# Recognition of a DUF1425 protein by a helical minibinder

The target was a bacterial DUF1425 domain-containing protein, and the binder was an 89-residue minibinder. All structures and binding effects described here were predicted by computation, and none was measured.

Target sequence: MKKTLFSSSLLLLLLTAVGCYSTGHSDPRVTFIDRGLSTHINITDISTSVNSGSLLEAQVVGYNKSSKYRRFQYKVDWFDETNRLVKSTHDHWRDVSADQKSEFHINAIGPNPDARSFKLKIRK

Starting binder sequence: NEEELEESAQFLSRRAQAVMVLRDSLKKGGGEKSPKAEELLEKLANSSPKEFASVLREMREEFKDVPEVRRAVEFELASFERRLKRAAQ

Predicted starting complex, target first:
């Protein structure tokens, strides 16, 4: 696996799309609308798969690293291969909560087979 | 030219996402420990547009008994073929 370390341009492109490694820092698919929230909540893992309905599915793990229970909202925007927004019935903010020092989970399913990438937006 | 650069960037993005989806699907299906899995993922990650579909078909055959991988390969092949069809118009 050492060969992959010499493909710096590919690694940079993978950082825009990769969820296999926990960076623990900034995943380009994740946007915190409220900067203060990012000091308490982080996204630790994103994994993708194709479900039995032939739709892309993302499973997101986050962590509330603070000592307080937190309630916040998220929204998932899906994009086709030309980076155009794919229309979705889930085009709205959803509530999520995380106990202090605990993981939380978000599951997102692409609205149709053209959905190939997504952005997760998080706000208070 | 700028049009060729955009097409190359779109392919590189598609390739990167395909690698990510297939790596995750292998992990979910239990095939990630195979030396062949890492070999084929690397081959896919470095594939040209002309090689991309061929590598995916190779993965389909190697992991034909792993439903998670089979679904992911078919998804990626269908998506790529739609793009080629669109580009030819």
């Amino acid at each position: 696996m050492k060969k992959t370390l010499f493909s710096s341009s590919l690694l940079l492109l993978l950082l825009t799309a990769v969820g296999c490694y926990s960076t623990g820092h900034s995943d380009p698919r994740v946007t915190f609308i409220d900067r203060g929230l990012s000091t308490h909540i982080n996204i630790t893992d994103i994994s993708t798969s194709v479900n039995s309905g032939s739709l892309l599915e993302a499973q997101v793990v986050g962590y509330n690293k603070s000592s307080k229970y937190r309630r916040f909202q998220y929204k998932v925007d899906w994009f086709d291969e030309t980076n155009r927004l794919v229309k979705s019935t889930h085009d709205h903010w959803r509530d999520v909560s995380a106990d202090q020092k605990s993981e939380f989970h978000i599951n997102a399913i692409g609205p149709n087979p053209d959905a190939r990438s997504f952005k997760l937006k998080i706000r208070k | 030219n700028e049009e060729e650069l955009e097409e190359s960037a779109q392919f590189l993005s598609r390739r990167a996402q395909a690698v990510m989806v297939l790596r995750d699907s292998l992990k979910k299906g239990g095939g990630e420990k195979s030396p062949k899995a890492e070999e084929l993922l690397e081959k896919l990650a470095n594939s040209s547009p002309k090689e991309f579909a061929s590598v995916l078909r190779e993965m389909r055959e190697e992991f034909k008994d792993v439903p998670e991988v089979r679904r992911a390969v078919e998804f990626e092949l269908a998506s790529f073929e739609r793009r080629l069809k669109r580009a030819a118009q």

The site on the target combined a largely uncharged strand surface, including S47 to N51 and L56, with a charged region around E81, D114 and R116. The binder approached it with helices 2 and 5. Each step mutated the incumbent, the best design up to that point. Below, residues belong to the binder unless marked as the target's.

## 1. A72→L and R82→N

Together, A72→L and R82→N in helix 5 were predicted to destabilize the complex. A72 had only grazed target V50, whereas leucine lay against target T48, S49 and V50. The short, neutral N82 touched target E81 but lost arginine's salt bridge to target D114. The binder also shifted, so either the added bulk or the missing charge could have been responsible. The starting design remained the incumbent.

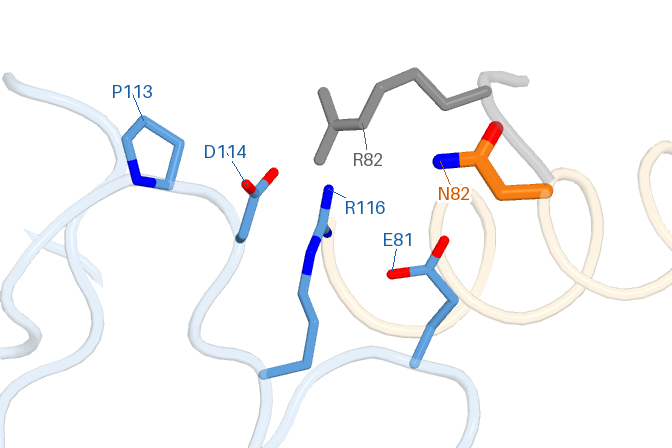
R82→N beside target E81, D114 and R116, with the old side chain in gray, the new one in orange and target residues in blue. The close-ups each come from a single predicted structure, whose polar contacts are dashed; the text follows the consensus of the predictions, so the two can differ.

## 2. E42→D and F75→L

Predicted affinity fell sharply with E42→D and F75→L, and neither was kept. Position 42, in helix 3, had no steady target contact with either side chain. In helix 5, leucine preserved phenylalanine's packing against target V50 and also reached target R116. The contacts did not explain the loss, although leucine may have been a poor substitute for a broad aromatic face.

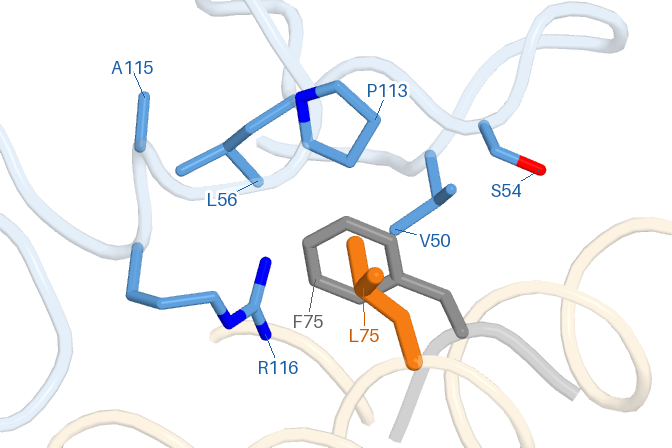
F75→L among target V50, L56, P113 and R116.

## 3. D24→N and F75→L

The variant carrying D24→N and F75→L was expected to be a much weaker binder and was discarded. In helix 2, N24 kept aspartate's hydrogen bond to the backbone of target T48, but lost the bond to its side chain and the packing against target S47 and T48. L75 again met target V50 and R116, and the binder shifted. The leucine shared with step 2 was a plausible cause, though it was never tested alone.

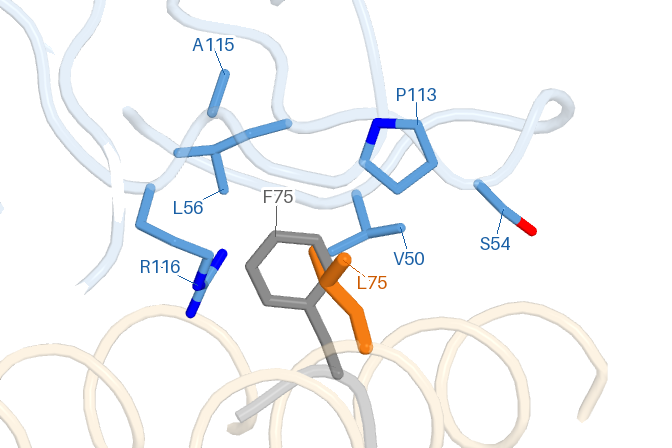
F75→L with target V50, S54, L56 and R116.

## 4. M20→Q and R23→Y

The helix 2 mutations M20→Q and R23→Y were computed to be unfavorable, and the incumbent stood. M20 had brushed target R29 and T48. Glutamine instead packed against target V18 and Y21, hydrogen-bonding to the latter, while position 23 still had no steady partner. These new contacts with the target's largely hydrophobic N-terminal stretch apparently did not make up for whatever was lost.

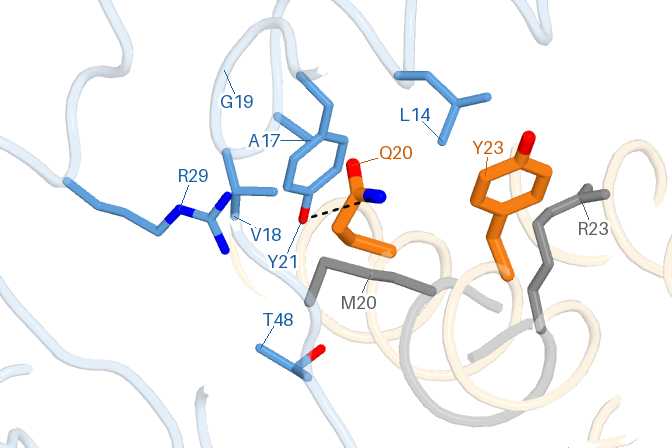
M20→Q and R23→Y with target V18, Y21, R29 and T48.

## 5. V21→L and A72→F

Introducing V21→L in helix 2 and A72→F in helix 5 was predicted to be very harmful, and both were dropped. V21 had rested against target L56, with A72 lightly touching target V50. The variant could not be placed reliably on the target, leaving its contacts unknown. Enlarging both side chains may have crowded the strand surface.

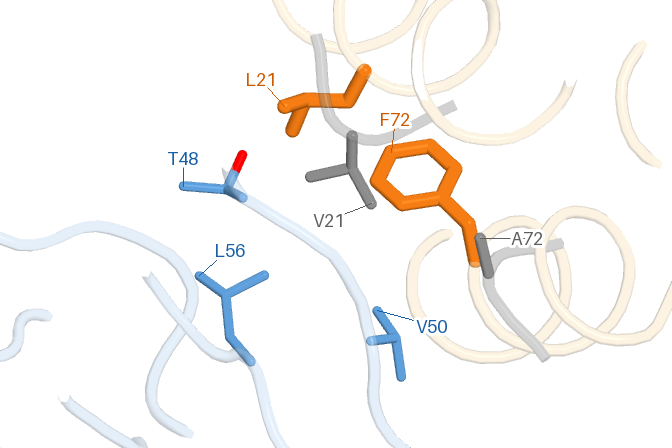
V21→L and A72→F with target T48, V50 and L56.

## 6. Q17→P and R83→L

With Q17→P and R83→L, predicted affinity rose sharply, and the variant became the incumbent. P17 in helix 2 packed against target S117, as glutamine had, and L83 in helix 5 retained arginine's contact with target E81. The new contacts arose at R14, which packed against target E81, hydrogen-bonded to its backbone, and used its own backbone to bond to target R116.

Proline lacks an amide hydrogen and can leave a carbonyl in the preceding helical turn free, which may have favored the bond to target R116. Leucine also removed a positive charge from an arginine-rich helix. The two contributions were not separated.

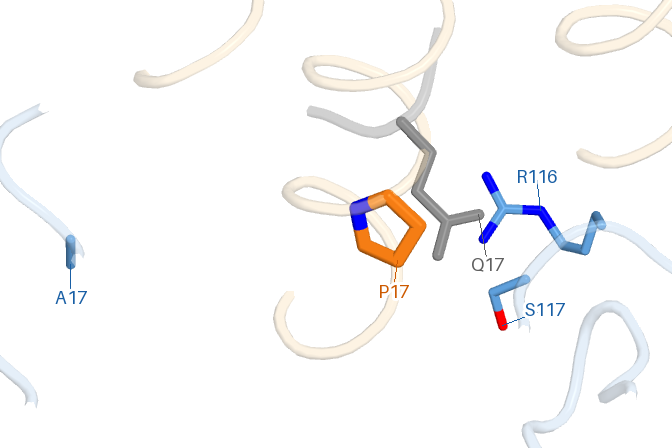
Q17→P beside target R116 and S117.

## 7. E76→I and R82→K

The helix 5 pair E76→I and R82→K was predicted to destabilize the complex greatly and was rejected. Isoleucine gave up the salt bridge to target R116 and found no steady partner. In the incumbent, R82 bridged target E81 and D114 and hydrogen-bonded to the backbone of target P113. Of these polar links, lysine kept only the bridge to target D114. Both mutations thus thinned the charged network, a likely source of the penalty.

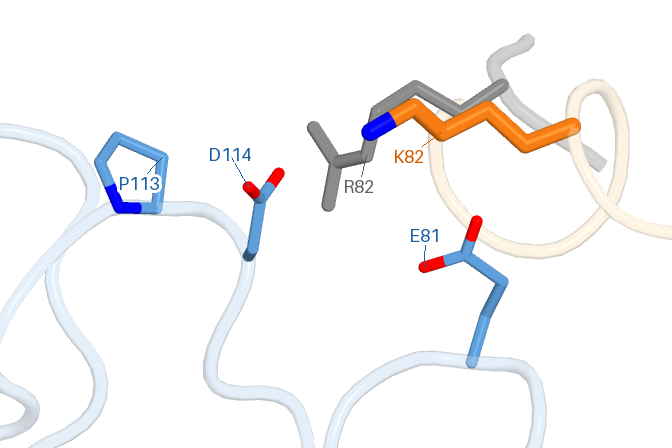
R82→K beside target E81, P113 and D114.

## 8. R14→F and K28→N

In helix 2, R14→F and K28→N were predicted to stabilize the complex, and both were carried forward. F14 lost arginine's hydrogen bond to the backbone of target E81, but still packed against target E81 and R116 and kept its own backbone bond to the latter. It thereby filled a similar space without placing a positive charge beside target R116, which plausibly relieved repulsion.

N28 retained lysine's hydrogen bond to target S47 and exchanged contacts with target S49 for a bond to the backbone of target T48. Either mutation could have supplied the gain.

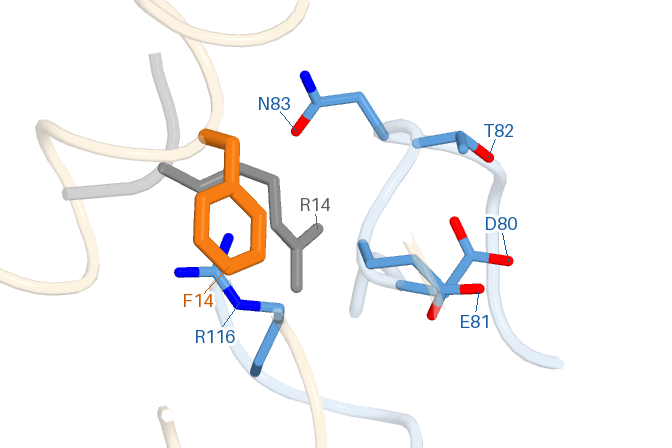
R14→F among target E81, N83 and R116.

## 9. F14→R and R86→E

The combination of F14→R and R86→E was computed to be strongly unfavorable and was not retained. R14 recovered its bond to the backbone of target E81, but also its like-charge encounter with target R116. In helix 5, R86 had formed salt bridges with target D80 and E81. Glutamate bridged to target R84 instead, while lying near the acidic target E81. Repulsion at either position may have outweighed the new bonds.

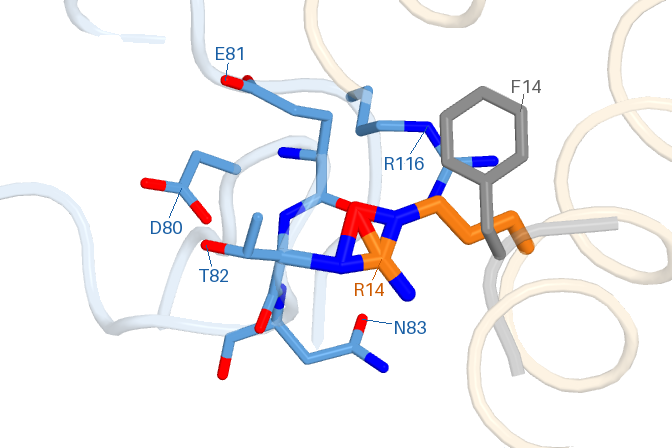
F14→R with target D80, E81 and R116.

## 10. V21→H and R71→L

Mutations V21→H and R71→L were expected to give a much weaker binder, so the incumbent stayed. Histidine still met target L56, as valine had. In helix 5, R71 had packed against target V50 and hydrogen-bonded to its backbone, whereas leucine, with no side-chain donor, scarcely reached it. F75 also lost contact with target S54 and P113, suggesting a wider loosening of the interface.

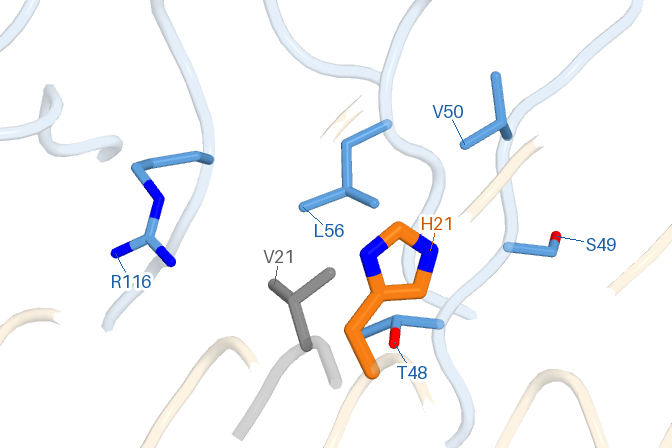
V21→H with target T48, V50 and L56.

## 11. E38→R and R86→W

The pair E38→R and R86→W was predicted to be harmless, but offered no clear gain and was not adopted. Position 38, in helix 3, had no steady target contact before or after. Tryptophan kept the packing against target T82 while shedding both the salt bridges to target D80 and E81 and the like charge near target R84. Those bridges therefore appeared dispensable, perhaps because repulsion had offset them.

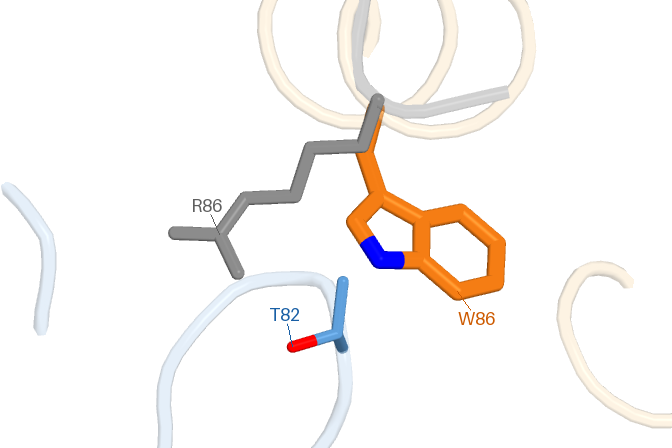
R86→W beside target T82, with the old binder laid onto the new pose.

## 12. V21→H and E42→V

Predicted affinity fell with V21→H and E42→V, and the variant was set aside. H21 again touched target L56, and position 42 remained without a steady partner. New salt bridges joined D24 to target R29 and K27 to target D45, but D24 and R71 lost their packing on the strand. Both histidine variants cost D24 its packing against target T48, suggesting that the larger, more polar ring disturbed the seating of helix 2.

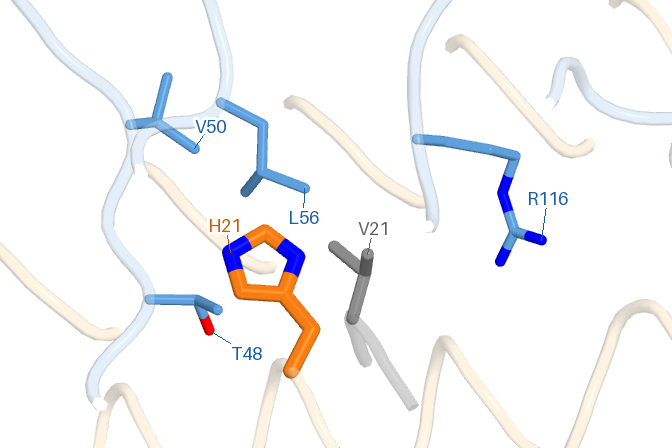
V21→H among target T48, V50, L56 and R116.

## 13. P17→A and E76→Y

Combining P17→A with E76→Y was computed to be highly unfavorable, and the incumbent was retained. Proline had lain against target S117, and glutamate had paired with target R116. No dependable binding arrangement emerged for the variant. Alanine would restore an amide hydrogen to helix 2 and tyrosine would remove the complementary charge, and either might have mattered.

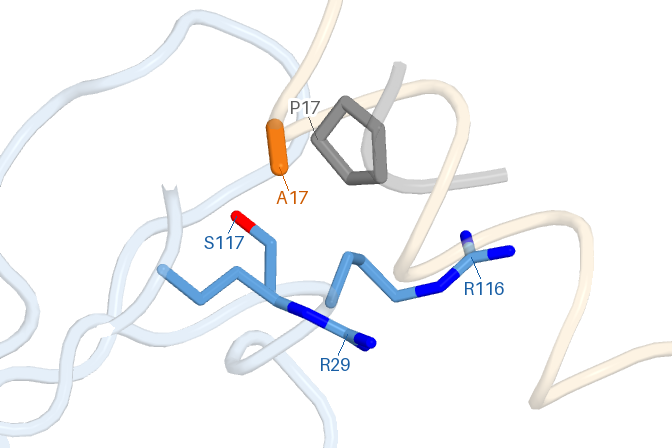
P17→A with target R29, R116 and S117.

## 14. E38→M and R82→K

Together, E38→M and R82→K were predicted to be very harmful and were discarded. Position 38 still made no steady contact. Arginine had bridged target E81 and D114, while lysine bridged only the latter. The binder shifted, and V21 and D24 lost their strand packing. Since lysine preserved the charge, the result suggested a need for arginine's broad guanidinium group, which can span two carboxylates.

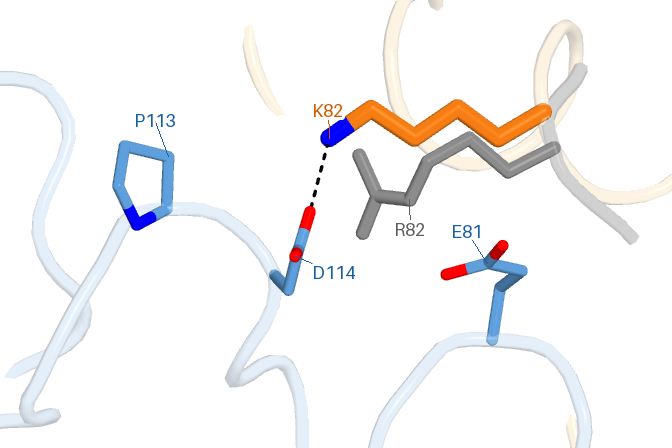
R82→K with target E81, P113 and D114.

## 15. A72→K and R82→M

With A72→K and R82→M, predicted affinity fell steeply, and neither was kept. The variant's placement was too uncertain to assign contacts. Methionine could not reproduce arginine's salt bridges to target E81 and D114, and lysine put a long, charged chain where alanine had just reached target V50. Both were plausible liabilities.

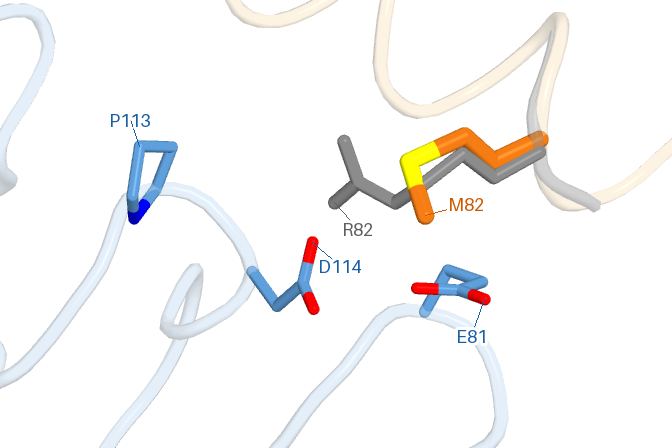
R82→M beside target E81, P113 and D114, with the variant laid onto the earlier design's pose.

## 16. R23→M and E38→N

Mutations R23→M and E38→N were computed to be roughly neutral, leaving the incumbent in place. Methionine removed a positive charge near target R29 but made no steady contact, and position 38 again had no partner. Any repulsion at position 23 was apparently of little consequence.

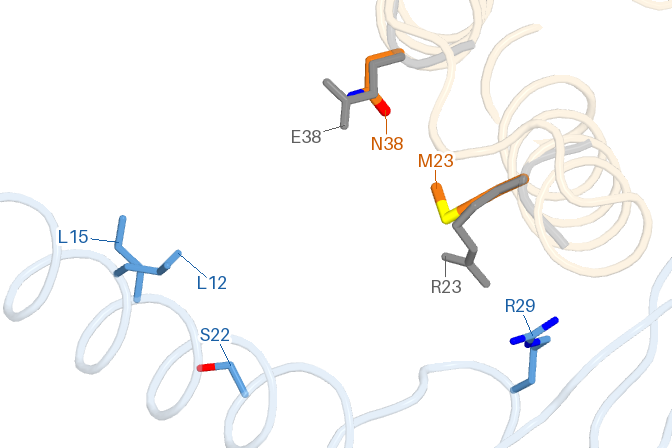
R23→M and E38→N with target L12, L15, S22 and R29.

## What the target wants from a binder

The best design came from step 8 and carried R14→F, Q17→P, K28→N and R83→L. It was expected to be a much stronger binder than the starting design, and its interface was modelled with confidence.

Final binder sequence: NEEELEESAQFLSFRAPAVMVLRDSLKNGGGEKSPKAEELLEKLANSSPKEFASVLREMREEFKDVPEVRRAVEFELASFERLLKRAAQ

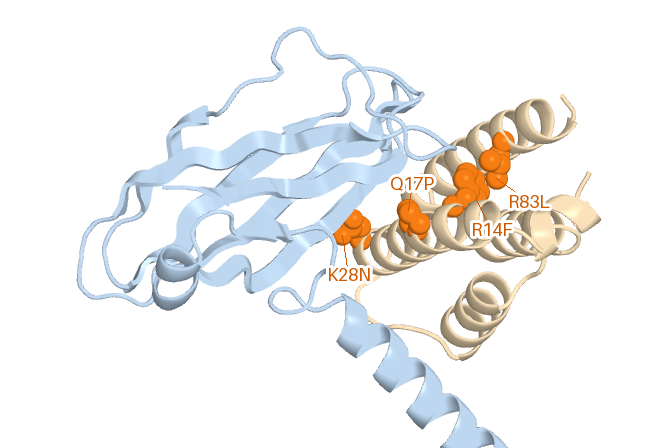
The final complex, with the target in pale blue, the binder in pale orange and side chains that differ from the start as orange spheres.

Along the target's strands, the predictions favored compact side chains at V21 and A72, with an aromatic F75 covering target V50, L56 and P113. Around them, D24, N28 and R71 supplied hydrogen bonds to the backbone of target T48 and V50. In the charged region, they favored an acidic E76 opposite target R116 and an arginine at position 82 spanning target E81 and D114, accompanied by the uncharged F14, P17 and L83. Positions 23, 38 and 86 tolerated some change.

Because mutations came in pairs, these individual preferences remained inferences. With that caution, the predictions argued against enlarging positions 21 and 72, placing leucine at 71 or 75, returning a positive charge to position 14, removing the acid at 76, or replacing R82, even with lysine.